# Fitting a nanobody to the UPF0212 protein FQU85_11945

An arginine projects from a helix of the UPF0212 protein FQU85_11945, from Halobacteria, a conspicuous positive charge on a face dotted with aspartates and glutamates. That face is the target for a 118-residue nanobody. Every structure here is computed, and every change in binding is a prediction rather than a measurement.

The target sequence, which may be one domain of the protein: MDRRVVLEAAVPVYDVDTADEAVRIAIAKTGDSLNPDLNYVDIGPATRECPNCGEPENAAFVAADEGLVALELELTVYNVERDEHAARIARSELGRHLADVPLAVLDVADA

The starting nanobody: QVQLQESGGGLVQAGGSLRLSCAASGTLSRFWSVGWYRQAPGKEREFVATIWRNGYTLYADSVKGRFTISRDNAKNTVYLQMNSLKPEDTAVYYCAVGTANRSFFSYWGQGTQVTVSS

Computed backbone of the complex, before any changes:
Amino acid sequence: MDRRVVLEAAVPVYDVDTADEAVRIAIAKTGDSLNPDLNYVDIGPATRECPNCGEPENAAFVAADEGLVALELELTVYNVERDEHAARIARSELGRHLADVPLAVLDVADA
Amino acid sequence: QVQLQESGGGLVQAGGSLRLSCAASGTLSRFWSVGWYRQAPGKEREFVATIWRNGYTLYADSVKGRFTISRDNAKNTVYLQMNSLKPEDTAVYYCAVGTANRSFFSYWGQGTQVTVSS
């Protein structure tokens, strides 16, 4: 059975002035690390809302010209029996290409 | 193969507004991201705006607060509302779709000319 796995990656970026710049750089940096081997992984900013006001928050936090960007990564894992196996495979595949980038599985669903 | 068709370009006075449209031949909701880029004569193509499937939007600093990207999945169309136009916004505007896991998009439209006169 095929499983869709969604992960969050916390990607550091350097020498950035704005949060929007940090997001663009993090996406490009992550894409460069995953391609060409994992060119099927979708990369985008994580959606977040301010818990106090409900307004959308920027995916990046920037301080002192450094940024930390929350990215959402999505891929399909083929021919797995269990969600936990799909999650482990996805984390291992991404982890081999994204050294020292924290990864957390957010969701596993039928593809 | 996906076909993209931009429309809505034209000549406009500074301070004016235009709305660009990008119609896709396929189901637009299948694409991870849709973006607008522009290229002025003698310059490199530059990022303008992107909207992701999850609704997150991102703008170039030069257009933030003046431009708004949106999508209508029922009409398979992405829009770029351009307000408070400046002569430096003069360019050919391109719509693009694909995965955003790299610095490039998989499919590009043919472009629509926007000219802002002073």
């Amino acid at each position: 059975m095929d499983r869709r796995v969604v992960l969050e990656a916390a990607v550091p970026v350097y020498d950035v002035d704005t949060a929007d710049e940090a997001v663009r750089i993090a996406i490009a940096k992550t894409g460069d690390s995953l391609n060409p081997d994992l060119n099927y992984v979708d990369i985008g900013p994580a959606t977040r809302e301010c818990p106090n006001c409900g307004e959308p928050e920027n995916a990046a936090f920037v301080a002192a010209d450094e940024g930390l960007v929350a990215l959402e990564l999505e891929l399909t894992v083929y021919n797995v029996e269990r969600d936990e196996h799909a999650a482990r495979i996805a984390r291992s595949e991404l982890g081999r290409h994204l050294a020292d980038v924290p990864l957390a599985v957010l969701d596993v669903a039928d593809a | 193969q996906v076909q993209l068709q931009e429309s809505g370009g034209g000549l406009v006075q500074a301070g004016g507004s235009l709305r660009l449209s990008c119609a896709a031949s396929g189901t637009l909701s299948r694409f991870w991201s849709v973006g607008w880029y522009r290229q002025a004569p003698g310059k490199e193509r530059e990022f303008v705006a992107t909207i992701w499937r999850n609704g997150y939007t991102l703008y170039a600093d030069s257009v933030k607060g003046r431009f708004t990207i949106s999508r209508d999945n029922a009409k398979n169309t992405v829009y770029l509302q351009m307000n408070s136009l400046k002569p430096e916004d003069t360019a050919v505007y391109y719509c693009a779709v694909g995965t955003a896991n790299r610095s490039f998009f998989s499919y590009w439209g043919q472009g629509t000319q926007v000219t802002v006169s002073s």

Residues are numbered sequentially along each chain, not by an antibody scheme. The arginine is the target's Arg24, and the nanobody's Phe47 and Leu58 rest against it. Nearby, the binder's Lys64 forms a salt bridge with target Asp20. The binder's Trp32, Trp52, Asn54 and Tyr56 cover the target's strand and loop from Asp42 to Thr47, while CDR3 reaches target Asn35.

Each variant is made from the best design so far, the incumbent, and compared with it.

## Ala100 to Tyr, Asn101 to Leu

With Ala100 changed to Tyr and Asn101 to Leu, both in CDR3, the modelled interface deteriorates sharply. Ala100 has no steady contact, but Asn101 hydrogen-bonds to the target's Asn35 and the backbone of its Val41, and leans on its Ile43. The variant cannot be placed reliably. Leucine lacks asparagine's hydrogen-bonding amide and tyrosine needs far more room than alanine, so either could be responsible.

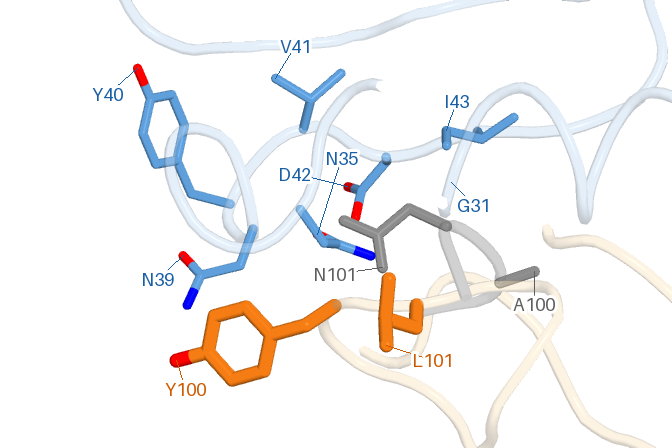
Ala100 to Tyr and Asn101 to Leu, overlaid on the earlier pose near target Asn35, Val41 and Ile43, with old side chains gray, new ones orange and target residues blue. Here and below, any dashes link polar atoms that lie close in one sampled model; the discussion ignores those that don't recur across predictions.

## Trp52 to Phe, Asn101 to Thr

Changing Trp52 to Phe in CDR2, along with Asn101 to Thr, gives a variant predicted to bind worse. Trp52 lies against the target's Ile27, Gly44 and Pro45, a surface that suits a broad, flat ring. Phenylalanine offers less area, and threonine has a shorter reach than asparagine. No dependable pose emerges to tell the two effects apart.

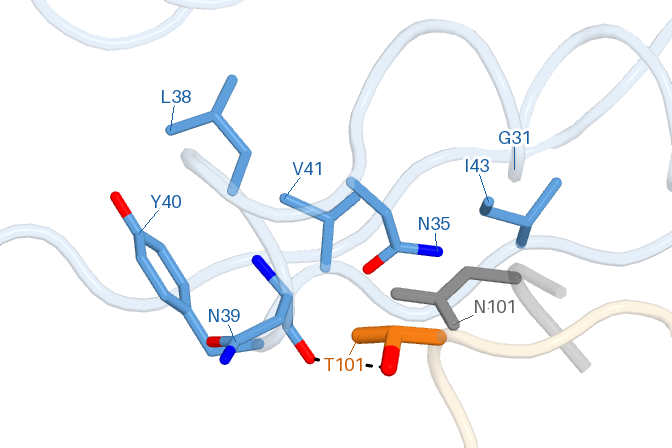
Asn101 to Thr, with target Asn35, Val41 and Ile43 among the residues drawn.

## Ser103 to Pro

The predicted effect of Ser103 to Pro in CDR3 is strongly negative. The serine has no steady contact to lose, yet the variant's placement becomes uncertain. Proline restricts the backbone and removes its amide hydrogen, so it may force the loop out of a useful shape.

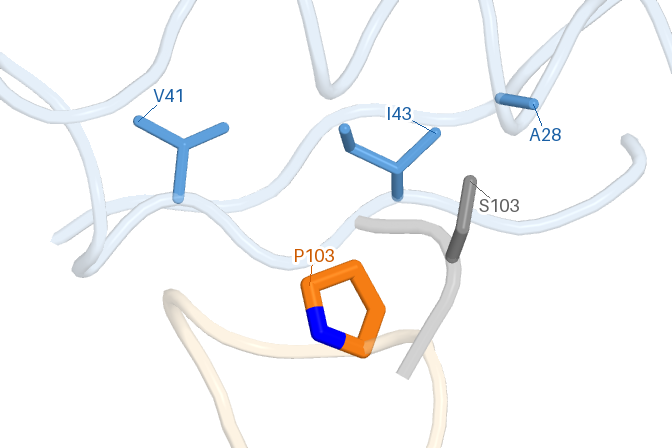
Ser103 to Pro, overlaid on the earlier pose near target Ala28, Val41 and Ile43.

## Arg102 to Phe, Ser106 to Asp

Predicted affinity decreases when CDR3 takes both Arg102 to Phe and Ser106 to Asp. Arg102 rests against the target's Asn35, whereas Ser106 makes no lasting contact. The new pose is too uncertain to read. Both substitutions make the loop less positive, which could be unhelpful opposite an acidic surface, though neither is tested alone.

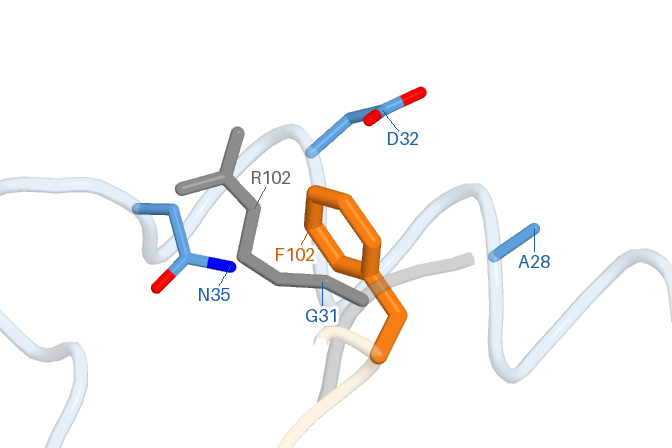
Arg102 to Phe beside target Ala28, Gly31, Asp32 and Asn35.

## Arg53 to Lys

Arg53 to Lys, in CDR2, is predicted to weaken binding. The arginine forms a salt bridge with the target's Glu74, and the lysine variant has no trustworthy pose. Since the charge is preserved, arginine's longer reach or broader hydrogen-bonding group may be what matters in this setting.

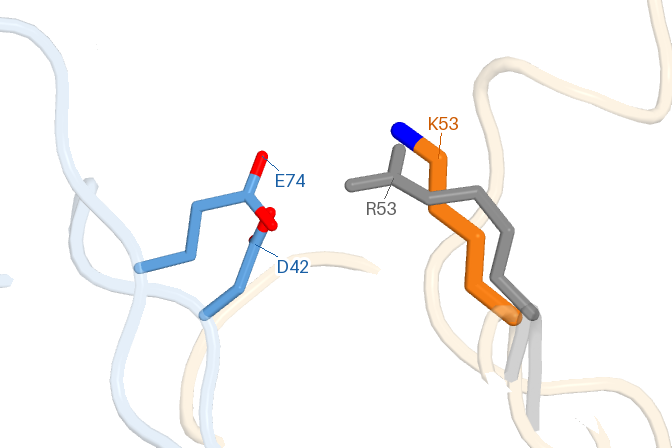
Arg53 to Lys near target Asp42 and Glu74.

## Leu58 to Phe, Ala100 to Leu

The modelled interface deteriorates badly with Leu58 to Phe in CDR2 and Ala100 to Leu in CDR3. Leu58 sits against the target's helix at Asp20, Val23 and Arg24, where a rigid ring may be too bulky. Position 100 also receives a larger hydrophobic side chain again. With no credible pose for the variant, crowding at either site remains an inference.

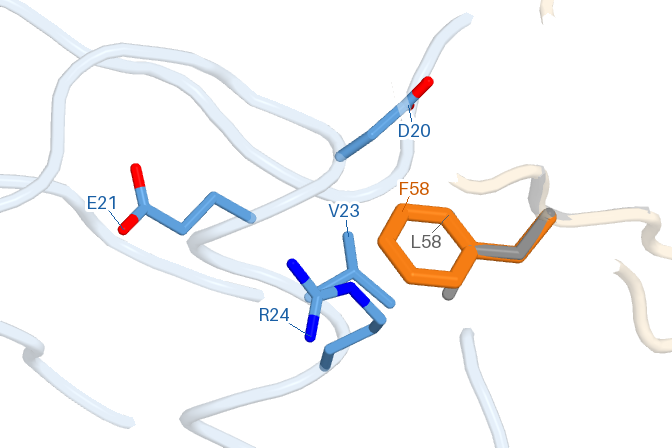
Leu58 to Phe, overlaid on the earlier pose against target Asp20, Val23 and Arg24.

## Leu58 to Val, Ala100 to Asn

With Leu58 to Val and Ala100 to Asn, predicted affinity increases. Valine keeps leucine's contacts with target Asp20, Val23 and Arg24, while Asn100 only grazes target Asn39. The binder's Tyr56 loses its hydrogen bond to target Asn58 but now meets Val23, and the backbone of binder Tyr59 gains a hydrogen bond to Asp20.

The shorter valine may let CDR2 settle closer to the helix, although the credit belongs to the pair. Both substitutions enter the incumbent.

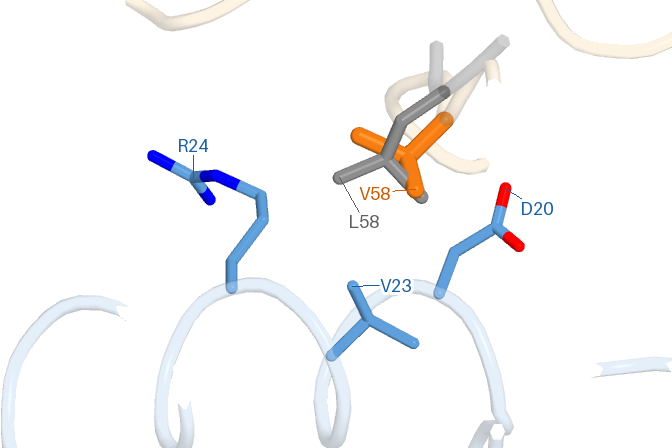
Leu58 to Val against target Asp20, Val23 and Arg24.

## Ser103 to Tyr

Ser103 to Tyr leaves predicted binding essentially unchanged. In the incumbent, the serine now touches the target's Ala28. Tyrosine instead reaches target Arg24, lying against it and forming a hydrogen bond. There is evidently room for a ring, but the exchange brings no clear gain and is not kept.

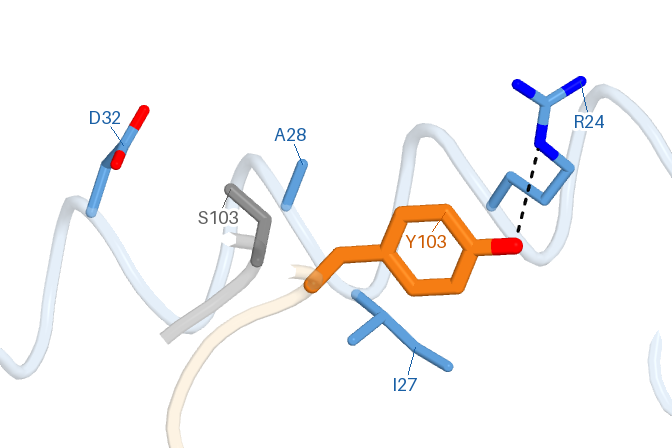
Ser103 to Tyr near target Arg24, Ile27, Ala28 and Asp32.

## Phe104 to Arg, Ser106 to Asp

The modelled interface improves with Phe104 to Arg and Ser106 to Asp in CDR3. Neither position has a steady contact before or after, so contacts do not explain the result. The charged pair might alter the loop's shape or its attraction to the target. Both are carried forward, which also shows that Asp106 is tolerated in this company.

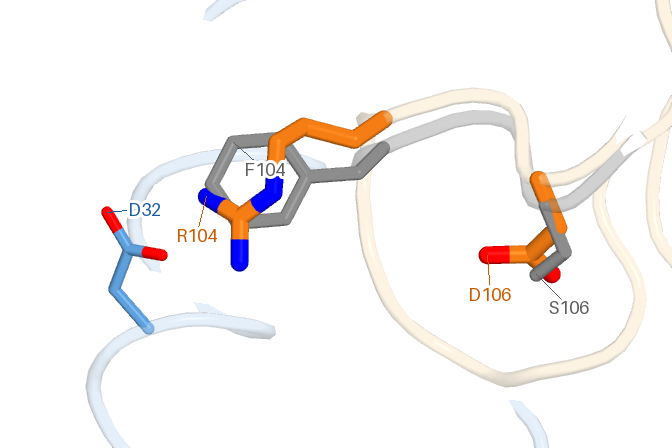
Phe104 to Arg and Ser106 to Asp, shown with target Asp32.

## Arg53 to Ile, Arg102 to Ile

Changing both Arg53 and Arg102 to Ile produces a variant predicted to bind much worse. By this stage Arg53 forms its salt bridge with target Asp42, and Arg102 just brushes target Asn35. The variant finds no reliable placement. Replacing long, positive side chains with branched hydrocarbons plausibly suits this acidic face poorly, but each position's share is unknown.

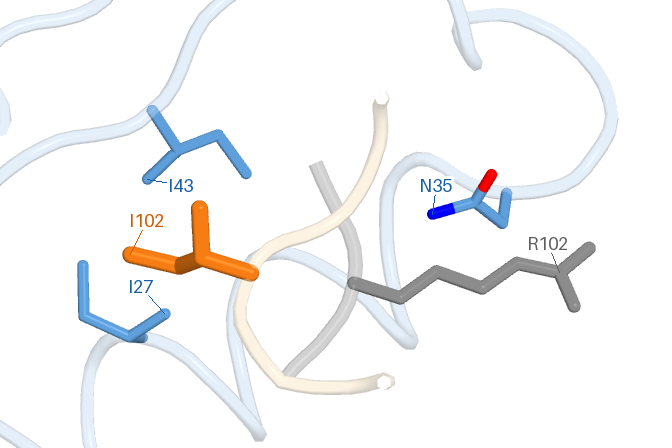
Arg102 to Ile, overlaid on the earlier pose near target Ile27, Asn35 and Ile43.

## Tyr59 to Lys

Predicted affinity decreases steeply with Tyr59 to Lys in CDR2. The tyrosine's backbone hydrogen-bonds to the target's Asp20, whereas the lysine makes only glancing contact with it. Lysine has the same backbone groups, so the ring may help hold this stretch of the nanobody in position. A positive charge near an aspartate does not guarantee a salt bridge.

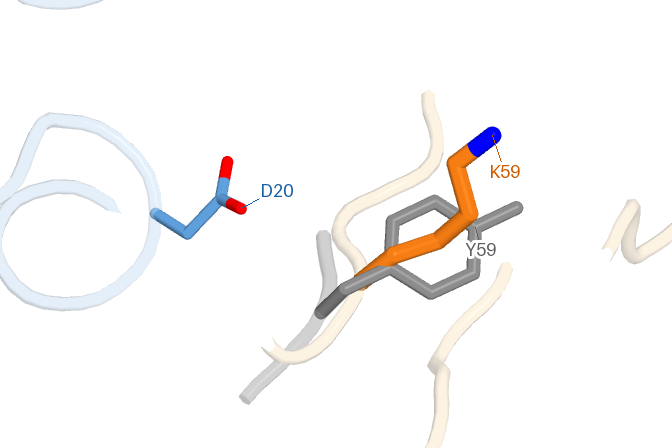
Tyr59 to Lys beside target Asp20.

## Thr57 to Ser

For Thr57 to Ser, also in CDR2, the predicted effect is positive. Threonine skims the target's Asp20, and serine has no steady contact at all. No new interaction accounts for the gain, though losing a methyl group might ease the local backbone. Ser57 joins the incumbent.

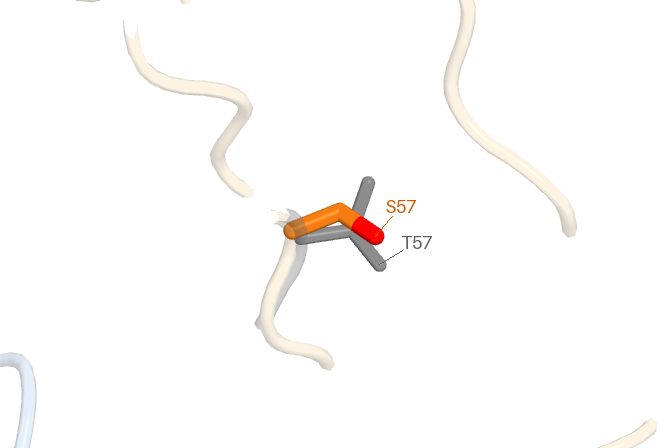
Thr57 to Ser, with no target residue close enough to be drawn.

## Asn101 to Gly, Ser103 to Tyr

The modelled interface deteriorates when Asn101 to Gly is combined with Ser103 to Tyr. In the incumbent, Asn101 hydrogen-bonds to the target's Asn35 and to the backbone of its Leu38 and Val41. Glycine gives these up and only brushes target Asp42 and Ile43. Tyr103 keeps the serine's contacts with target Ile27 and Ala28, extends to Gly31 and Asp32, and hydrogen-bonds to the latter.

Elsewhere, the binder's Trp32 trades target Ile27 for Asp42 and Gly44, and its Trp52 loses target Val23. In this setting, the new contacts apparently do not make up for the lost ones, and the incumbent stays.

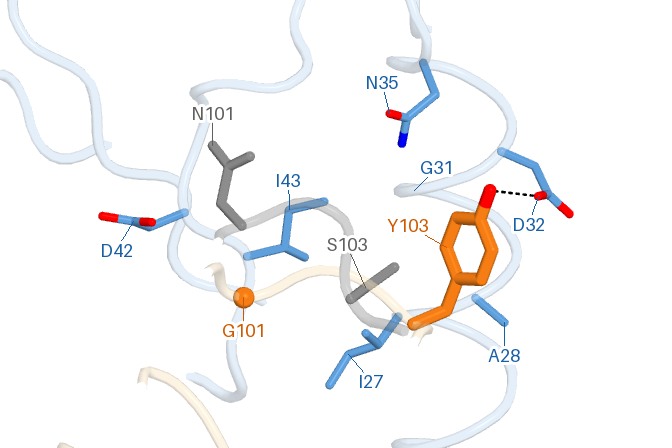
Asn101 to Gly and Ser103 to Tyr near target Asp32, Asn35, Asp42 and Ile43, with the old binder overlaid on the new pose.

## Arg102 to Lys

Arg102 to Lys makes no appreciable difference to predicted affinity. The arginine now lies against target Asn35 and hydrogen-bonds to it, while lysine hardly reaches it. That bond seems to be worth little, at least when the positive charge remains. The substitution is not adopted.

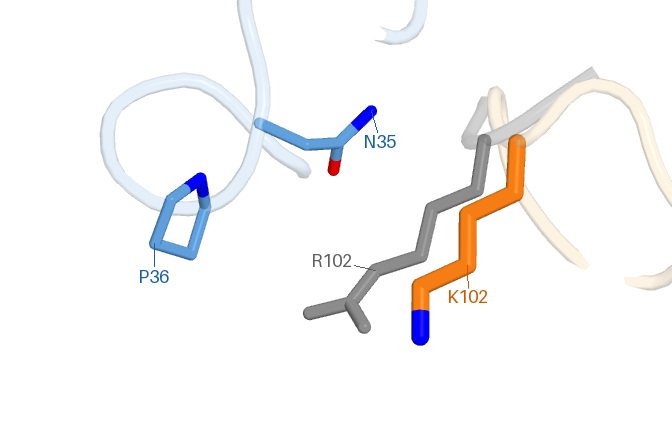
Arg102 to Lys near target Asn35 and Pro36.

## Leu28 to Ile, Val34 to Met, Asn101 to Gly, Ser103 to Tyr

This variant joins Leu28 to Ile and Val34 to Met in CDR1 with Asn101 to Gly and Ser103 to Tyr, and it is predicted to bind better. Asn101's hydrogen bonds disappear again, but now the backbone of Gly101 bonds to target Asp42. Tyr103 leaves target Ile27 and stretches along Ala28, Gly31, Asp32 and Asn35, with a hydrogen bond to Asp32.

The binder's Trp32 moves from target Ile27 to Asp42, Gly44 and Glu74. Its Trp52 again loses target Val23, and its Arg53 gives up the salt bridge with Asp42.

Neither CDR1 position contacts the target steadily, before or after. Yet the same CDR3 pair fares worse without them, so one or both probably act indirectly, perhaps by adjusting how the loops sit. All four substitutions are carried forward.

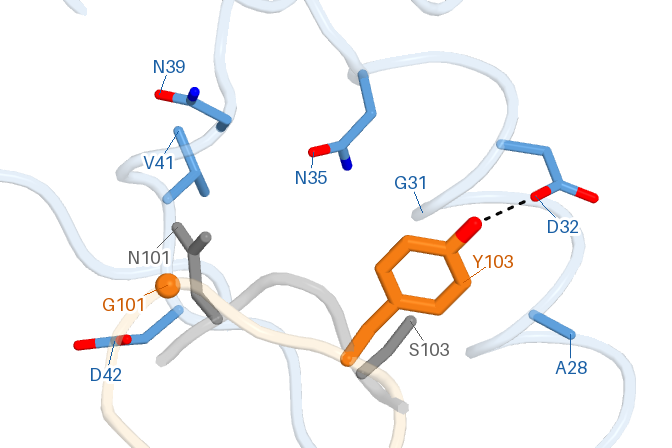
Asn101 to Gly and Ser103 to Tyr near target Asp32, Asn35 and Asp42, with the old binder overlaid on the new pose.

## Arg102 to Lys, beside Gly101 and Tyr103

Made in the new incumbent, Arg102 to Lys increases predicted affinity. Neither side chain has a steady contact, so the interface offers no direct explanation. The arginine no longer has a hydrogen bond to lose, which may be why a previously neutral substitution now helps. Lys102 is kept.

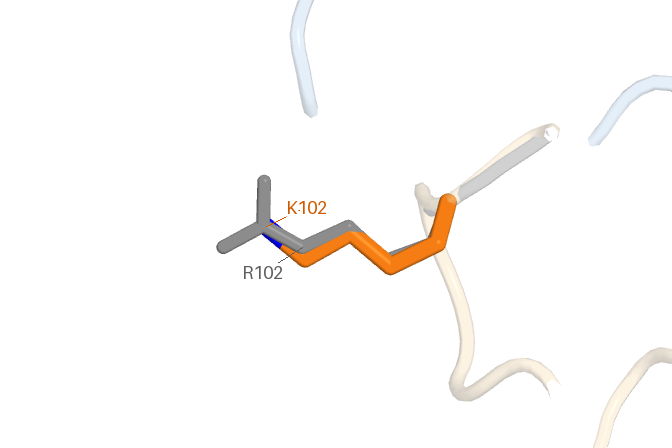
Arg102 to Lys, with no target residue within drawing range.

## What the target wants from a binder

That last variant is the best design overall, predicted to bind far better than the starting nanobody and with a confidently modelled interface.

Its sequence: QVQLQESGGGLVQAGGSLRLSCAASGTISRFWSMGWYRQAPGKEREFVATIWRNGYSVYADSVKGRFTISRDNAKNTVYLQMNSLKPEDTAVYYCAVGTNGKYRFDYWGQGTQVTVSS

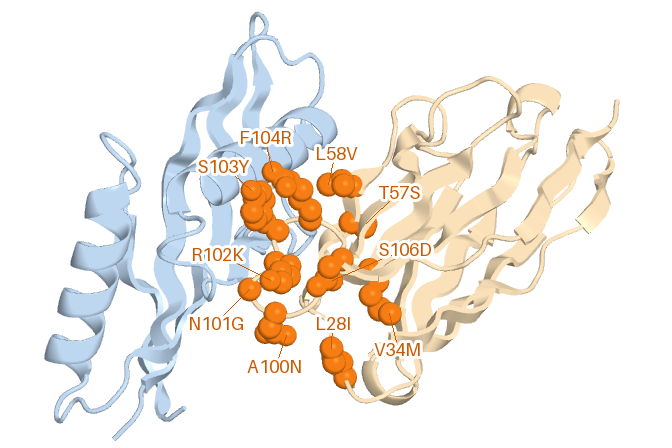
The whole final complex, with the target pale blue, the binder pale orange and side chains that differ from the start as orange spheres.

Along the target's strand and loop, the predictions favor broad aromatics and backbone hydrogen bonds. The binder's Trp32 covers target Asp42 to Gly44 and Glu74, its Trp52 meets Ile27 and Pro45, and its Asn54 and Tyr56 bond to the backbone of target Pro45 and Ala59, respectively. At the helix, they favor a compact hydrophobic residue at binder position 58, with Tyr59 and Lys64 holding target Asp20, and Tyr37 and Phe47 meeting target Arg24.

In CDR3, the favored arrangement addresses the target's aspartates. Asn100 and the backbone of Gly101 hydrogen-bond to target Asp42, while Tyr103 hydrogen-bonds to target Asp32 and Arg104 ends up in a salt bridge with it. The glycine and tyrosine pair is predicted to help only alongside the CDR1 substitutions.

The models argue against proline at binder position 103 and lysine at 53 or 59, even though Arg53 has no steady contact in the final design. More tentatively, since these changes come in pairs, they disfavor a smaller ring at 52, a ring at 58, and large hydrophobic replacements at 53 and from 100 to 102.